Designing a minibinder against bacterial thioredoxin

The target is bacterial thioredoxin, a small protein that reduces disulfide bonds in other proteins. The site of interest consists of an exposed tryptophan beside the catalytic cysteines, together with neighbouring loops and helices.

Target sequence: MASEAVVEFTEENFEAEVMQADGPVLVDFWAPWCGPCRAIAPMIDQLASENSDKKVGKLNIDEAPGIAQKYGITGIPTLLVFKNGDVEHSFRGGNTTKAALQEALDASL

Starting binder, a helical design of 67 residues: PELSEEEQRRRLEELMRELREVPNLTPEEREFYEDLKDYLKRHPGPPKLKGYAEWAIRRILEEKRAQ

Modelled complex:
Amino acid sequence: MASEAVVEFTEENFEAEVMQADGPVLVDFWAPWCGPCRAIAPMIDQLASENSDKKVGKLNIDEAPGIAQKYGITGIPTLLVFKNGDVEHSFRGGNTTKAALQEALDASL
Amino acid sequence: PELSEEEQRRRLEELMRELREVPNLTPEEREFYEDLKDYLKRHPGPPKLKGYAEWAIRRILEEKRAQ
Repeated sequence: MASEAVVEFTEENFEAEVMQADGPVLVDFWAPWCGPCRAIAPMIDQLASENSDKKVGKLNIDEAPGIAQKYGITGIPTLLVFKNGDVEHSFRGGNTTKAALQEALDASL
Repeated sequence: PELSEEEQRRRLEELMRELREVPNLTPEEREFYEDLKDYLKRHPGPPKLKGYAEWAIRRILEEKRAQ
């Protein structure tokens, strides 16, 4: 159930799912080797479940390095909120809070 | 030709040593370095992260050396 709320973004679906979305999209850039990335995963799951009317998902930068490079992701975790194909908000580091992400999603409506 | 997995690990470790020597790393860049260091220390086998991690380190080094 929680996995259905979190979208898996890939190089193949990024354009359709993120760039062409009709509302805000939160993208969590992560990697399996990143401890802080895994530490915030439960928070991302909760956020997705609580905002099922919005798109919240994860992009594994080892699986989609081209997307990570396009957005200059030189540190992880990095969370970007997209609106109409543009980055509206950016959050870096494992200190990112659920409240800050929720506020960004609400502000991007 | 593609380097062996052991040579790829050695190259990444050399890039990480170069990154460590940069005096003006941001806290985020230092955390990135420490996460990779801990990962490689706990996973002695071939790394599966040579594409993004190597690219990211090279980009950071280029920016720091250009300043």

Nothing here is measured in a laboratory: the structures are computed, and each effect is judged from the predicted interface.

At the start, the binder's second helix gathers Phe32, Asp35, Leu36 and Tyr39 around target Trp33, while its third helix lays Tyr52 and Trp55 against the stretch from target Ala68 to Thr74. Each round makes replacements in the template, meaning the best design so far.

Round 1. If the binder takes on tryptophan in place of Leu49 and histidine in place of Trp55, its engagement with the target will likely be impaired. In the template's third helix, Leu49 touches target Trp33, and Trp55 covers target Gln69, Gly72, Ile73 and Thr74. The variant cannot be placed reliably on the target. Crowding at position 49 or a smaller ring at 55 could be responsible, and neither replacement is kept.

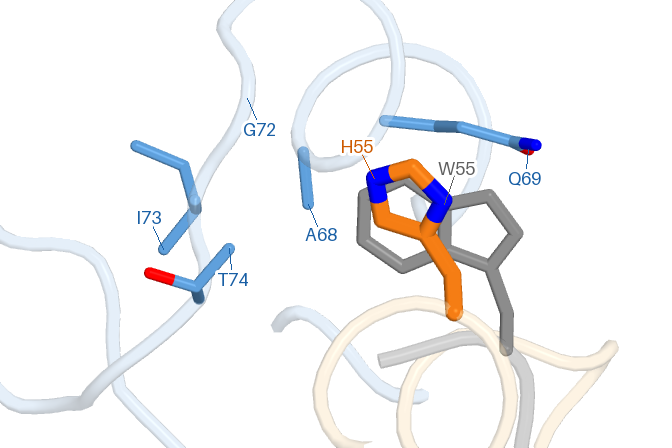
Histidine in place of binder Trp55, with the old side chain gray, the new one orange, and target residues, including Gln69, Ile73 and Thr74, blue. The close-ups each come from a single predicted structure, whose polar contacts are dashed; the text goes by what most predictions agree on, which may be fewer bonds.

Round 2. Introduced into the binder, leucine in place of Glu31 and threonine in place of Tyr52 give a predicted affinity that is compromised. Glu31, in the second helix, rests on target Pro36. Tyr52 lies against target Ile61, Ala68 and Ile73, and hydrogen bonds to the Ile73 backbone. Threonine is probably too short to do the same, but the variant's position is uncertain and the two effects cannot be separated.

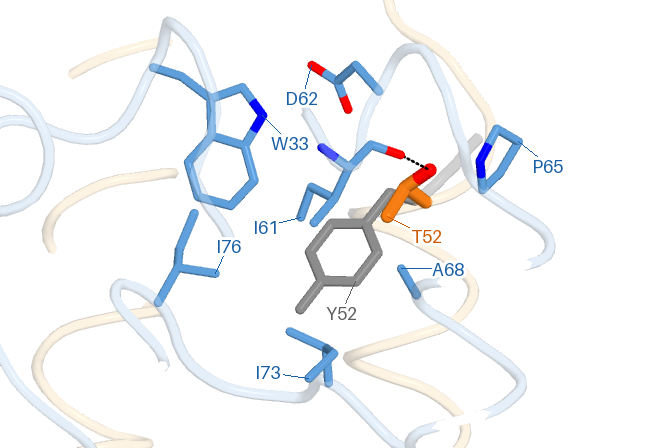
Threonine in place of binder Tyr52, near target Ile61, Ala68 and Ile73.

Round 3. With asparagine in place of Asp35 and tyrosine in place of Lys50, the binder is predicted to bind more strongly. Position 35 loses its charge but stays against target Trp33, while position 50, in the third helix, has no lasting target contact before or after. Elsewhere, binder Lys48 gains a salt bridge to target Glu11 and contact with Pro65, binder Phe32 reaches target Gly75, and binder Leu49 leaves Trp33. Neither replacement can be credited alone, and both enter the template.

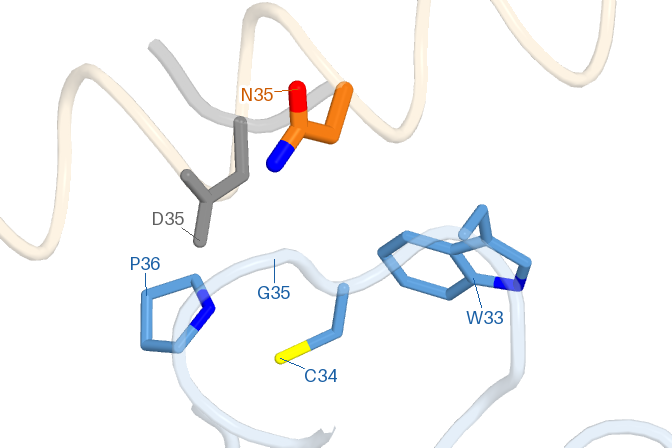
Asparagine in place of binder Asp35, beside target Trp33, Cys34, Gly35 and Pro36.

Round 4. If the binder takes on histidine in place of Asn24, its engagement will likely be weakened. Neither side chain at this loop position stays in touch with the target, yet the salt bridge from binder Lys48 to target Glu11 disappears. An indirect effect through the loop's shape is possible. The template keeps Asn24.

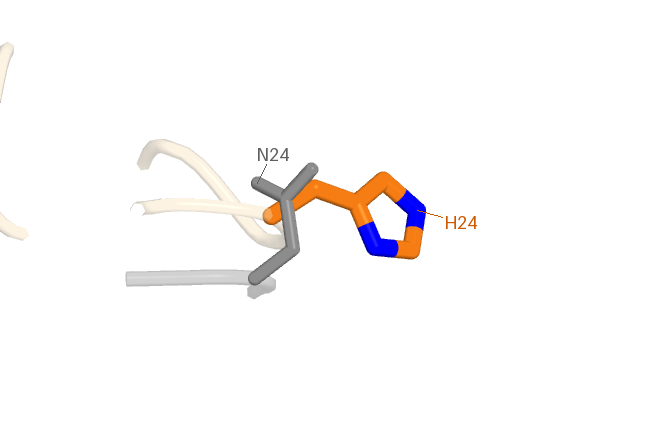
Histidine in place of binder Asn24, with no target residue near enough to draw.

Round 5. Introduced together, leucine in place of binder Lys48 and threonine in place of binder Glu63 give a computed affinity that is severely compromised. The original residues, both in the third helix, form salt bridges with target Glu11 and Arg92, respectively. Neutral side chains cannot supply these pairings, which may be why no dependable complex emerges. Which loss matters more is unresolved, and the template stands.

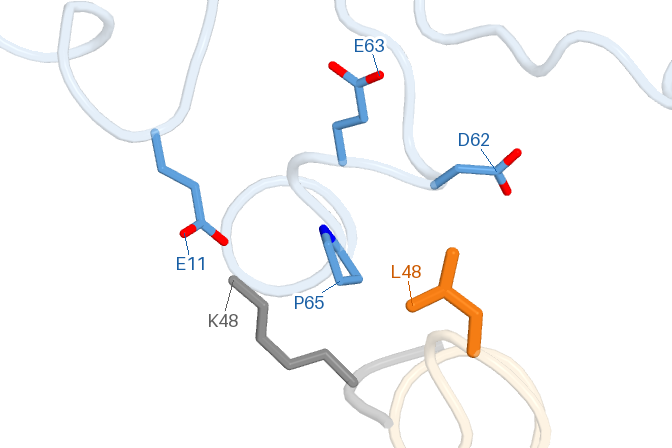
Leucine in place of binder Lys48, overlaid on the template's pose near target Glu11, Asp62 and Pro65.

Round 6. With tyrosine in place of Trp55, the binder is expected to bind more weakly. The broad indole spans target Gln69 and the loop from Gly72 to Thr74, whereas the tyrosine variant has no trustworthy placement. A single ring probably covers this surface less well, a reading that also fits histidine in round 1. Trp55 stays.

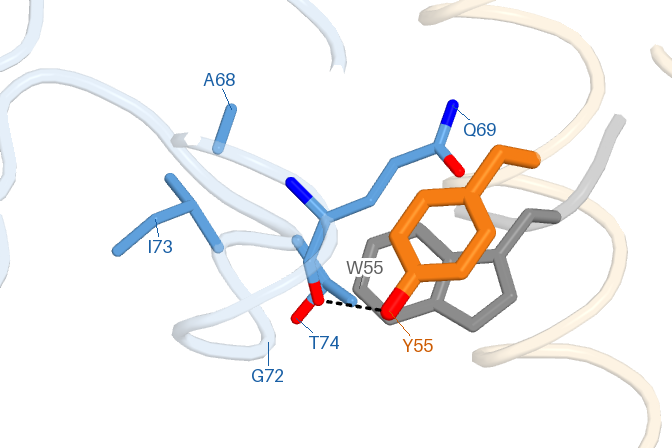
Tyrosine in place of binder Trp55, facing target Gln69, Gly72, Ile73 and Thr74.

Round 7. If the binder takes on isoleucine in place of Phe32, its engagement will likely be greatly impaired. Phe32 fits among target Trp33, Gly75 and Ile76, and without it the arrangement of the complex is uncertain. Isoleucine is also hydrophobic, so the site appears to need the reach or flatness of a ring. The template is unchanged.

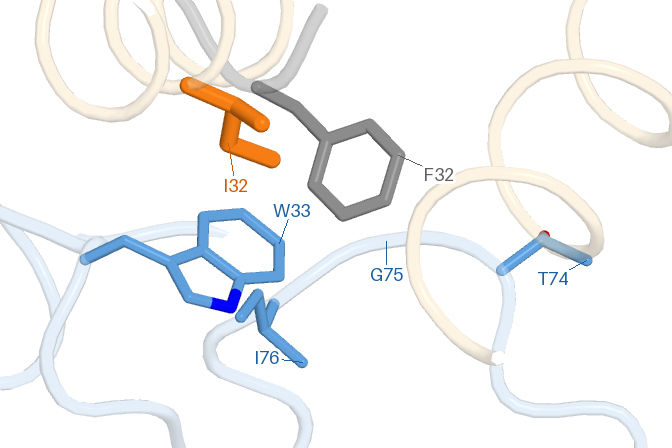
Isoleucine in place of binder Phe32, among target Trp33, Thr74, Gly75 and Ile76.

Round 8. Introduced into the binder, isoleucine in place of Tyr39 gives a predicted affinity that is sharply reduced. Tyr39 leans on target Trp33 from the second helix. The variant yields no reliable contacts to compare, but a short, branched side chain is plausibly a poor substitute for aromatic packing against the indole. Tyr39 is retained.

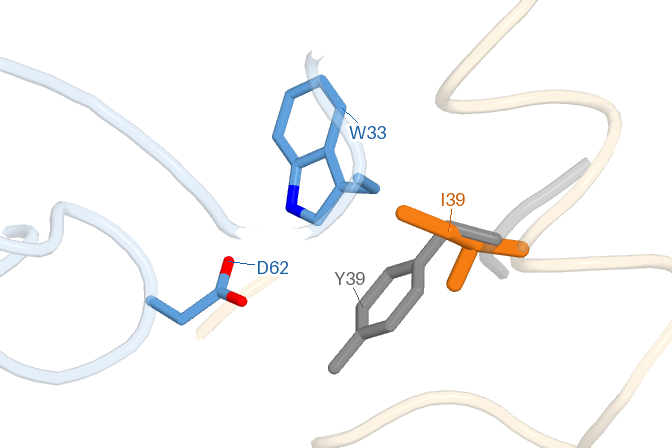
Isoleucine in place of binder Tyr39, overlaid on the template's pose beside target Trp33 and Asp62.

Round 9. With serine in place of Glu31, the binder is modelled as binding more weakly. Glu31 meets target Pro36, and the serine variant cannot be positioned with confidence. Serine offers less packing surface and favors helices less, so either property could contribute. The template keeps glutamate.

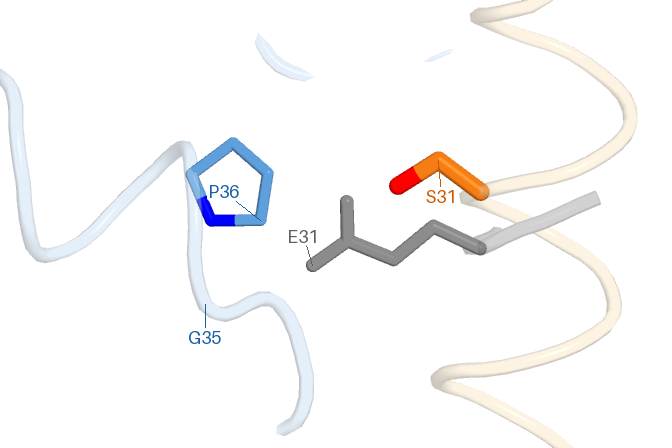
Serine in place of binder Glu31, next to target Gly35 and Pro36.

Round 10. If the binder takes on aspartate in place of Glu28, its engagement will likely be impaired. Glu28, in the second helix, has no persistent target contact in this template, and the variant's placement is doubtful, so contacts do not explain the result. The charge is the same, which points tentatively to length or helix preference. Glu28 stays.

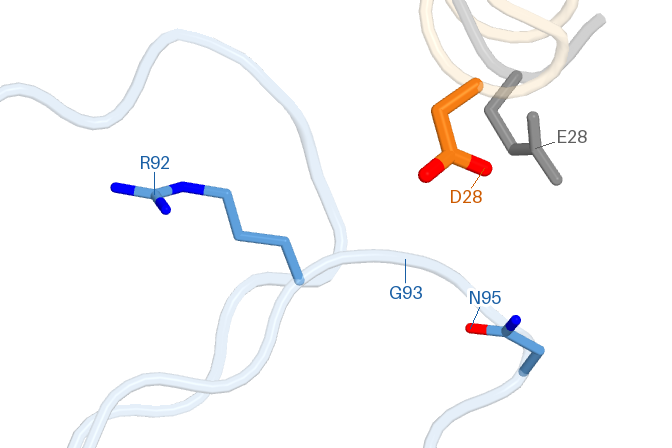
Aspartate in place of binder Glu28, near target Arg92, Gly93 and Asn95.

Round 11. Introduced into the binder, tyrosine in place of Lys37 gives a predicted affinity that is greatly improved. Neither residue holds a contact with the target from this second-helix position, and binder Lys48 loses touch with target Pro65. The contacts leave the gain unexplained, though tyrosine may steady the binder's own fold. Tyr37 joins the template.

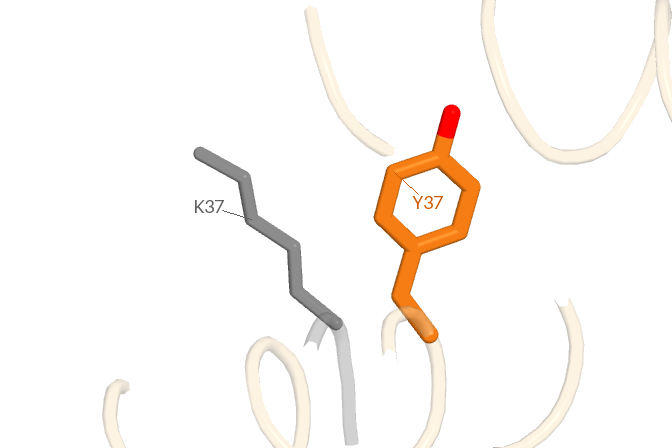
Tyrosine in place of binder Lys37, with no target residue close enough to show.

Round 12. With phenylalanine in place of Tyr39, the binder is expected to bind about as strongly as before. Both rings lie against target Trp33 and Asp62. Taken with isoleucine in round 8, this suggests that the ring matters and the hydroxyl is dispensable. The template keeps tyrosine.

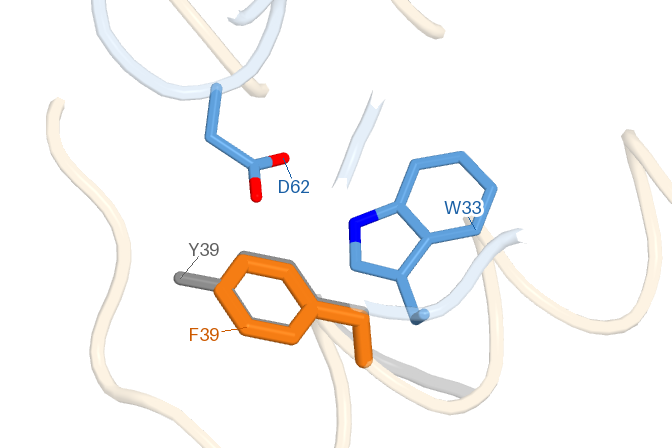
Phenylalanine in place of binder Tyr39, beside target Trp33 and Asp62.

Round 13. If the binder takes on histidine in place of Phe32, its engagement will likely be diminished. Histidine preserves contact with target Trp33, Gly75 and Ile76, but trades packing against Ile61 and Thr74 for a hydrogen bond to the Thr74 backbone. Binder Glu28 also loses a hydrogen bond that it now makes in the template, to the backbone of target Gly94. The new bond apparently does not repay these losses, and Phe32 remains.

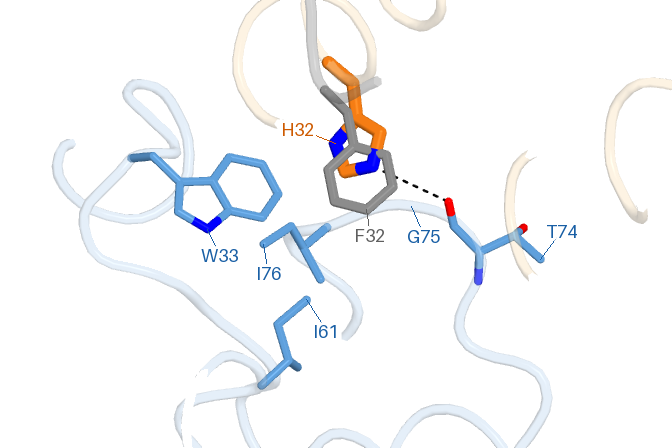
Histidine in place of binder Phe32, among target Trp33, Ile61, Thr74 and Ile76.

Round 14. Introduced into the binder, asparagine in place of Pro46 gives a computed affinity that is improved. The proline sits in a loop without regular target contact, and asparagine only grazes target Asp62. So light a touch is a thin explanation, and freeing the backbone from proline's ring may also help. Asn46 is carried forward.

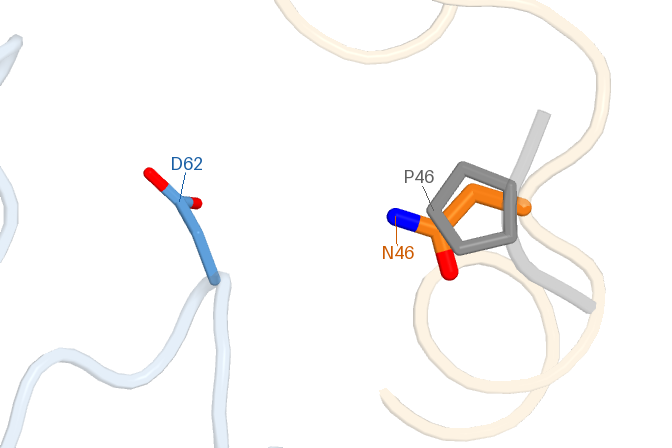
Asparagine in place of binder Pro46, near target Asp62.

Round 15. With methionine in place of Leu36, the binder is predicted to bind more weakly. Both side chains meet target Trp33 from the second helix, so the contacts do not account for the difference. The more flexible methionine may cost more to hold still. Leu36 is kept.

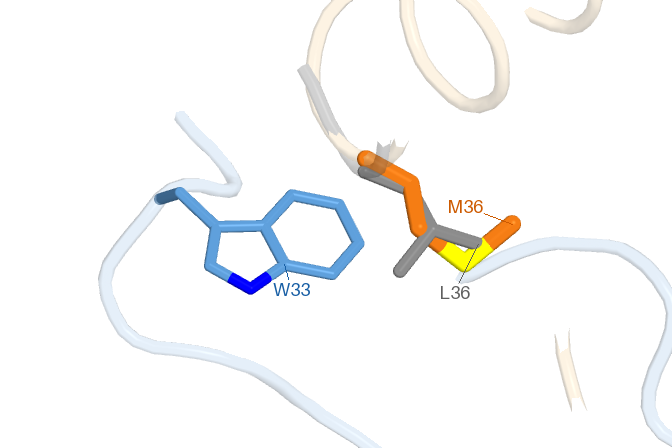
Methionine in place of binder Leu36, against target Trp33.

Round 16. If the binder, now carrying Asn46, again takes on histidine in place of Phe32, its engagement will likely be impaired. Packing against target Ile61 and Thr74 is lost once more, this time without a new hydrogen bond. Binder Ala56 reaches target Thr74, but binder Glu28 lets go of target Gly93 and Gly94. The repeat supports a preference for a nonpolar ring, and Phe32 stays.

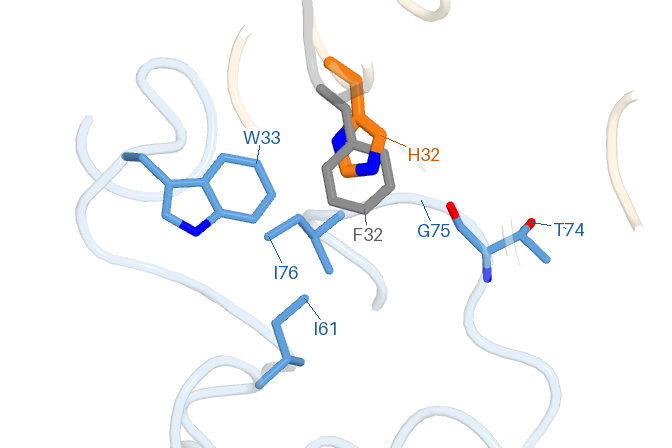
Histidine in place of binder Phe32, shown with target Trp33, Ile61 and Thr74 to Ile76.

Round 17. Introduced into the binder, leucine in place of Tyr52 gives a predicted affinity that is compromised. Leucine maintains the packing against target Ile61, Pro65, Ala68 and Gln69, but cannot hydrogen bond to the backbone of target Ile73, and binder Trp55 also loses touch with that residue. Binder Asn46 gains a hydrogen bond to the target Asp62 backbone, and binder Lys48 and Ala56 meet target Pro65 and Thr74, respectively. These additions seem not to offset the losses at Ile73, and the template stands.

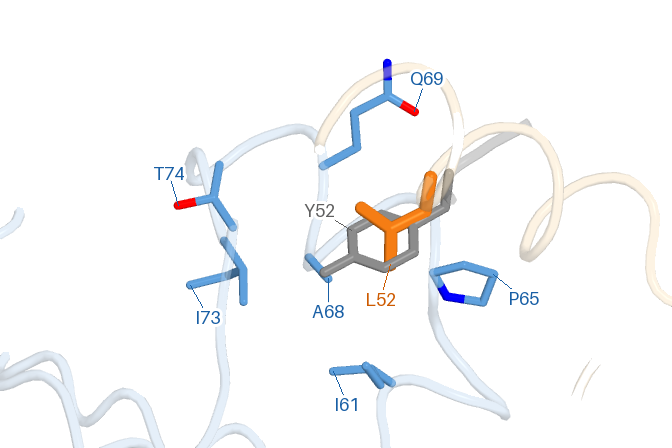
Leucine in place of binder Tyr52, near target Ile61, Pro65, Ala68, Gln69 and Ile73.

Round 18. With glutamine in place of Tyr52, the binder is expected to bind far more weakly. Tyrosine both packs around target Ile61 and Ala68 and bonds to the Ile73 backbone, whereas the glutamine variant finds no convincing placement. Leucine's milder decline suggests that nonpolar bulk does part of tyrosine's job, which a flexible amide does poorly. Tyr52 is retained.

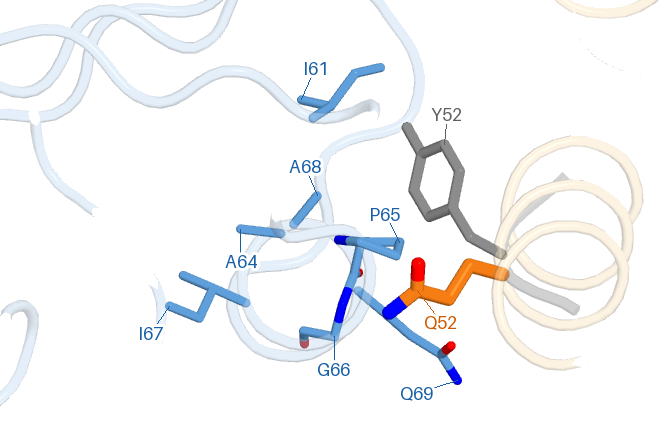
Glutamine in place of binder Tyr52, overlaid on the template's pose near target Ile61, Pro65, Ala68 and Gln69.

The best design overall is the template from round 14, with asparagine in place of Asp35 and Pro46, and tyrosine in place of Lys37 and Lys50. Its interface is modelled with confidence, and its predicted binding is far better than that of the starting design.

Final sequence: PELSEEEQRRRLEELMRELREVPNLTPEEREFYENLYDYLKRHPGNPKLYGYAEWAIRRILEEKRAQ

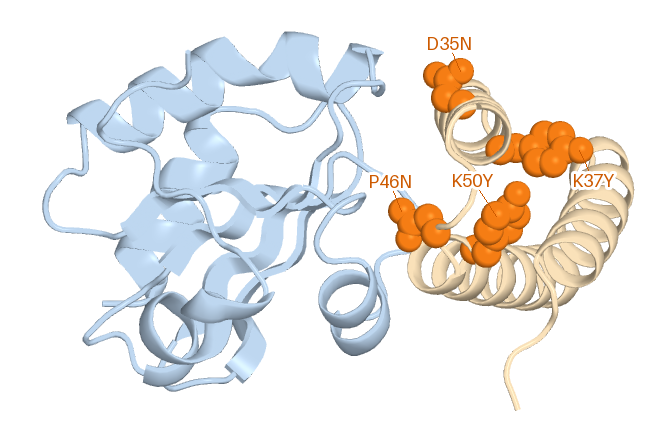
The whole final complex, with the target pale blue, the binder pale orange, and side chains that differ from the start as orange spheres.

What does this target want from a binder? Around target Trp33, the predictions favor phenylalanine at binder position 32, leucine at 36, and tyrosine or phenylalanine at 39, with Asn35 alongside. On the third helix they favor the broad ring of Trp55 over the target's Gly72 to Thr74 loop, and Tyr52, which combines packing with a hydrogen bond to the target Ile73 backbone.

Polar contacts complete the modelled interface. Binder Glu28 and Tyr33 bond to the backbones of target Gly94 and Thr74, respectively, and binder Glu63 pairs with target Arg92. The predictions also favor binder Tyr37 and Asn46, despite little or no target contact, so positions outside the core deserve attention.

They disfavor isoleucine at binder position 32 or 39, histidine at 24 or 32, methionine at 36, leucine or glutamine at 52, a smaller ring at 55, shorter side chains at 28 and 31, and removing the charges at 48 and 63 together.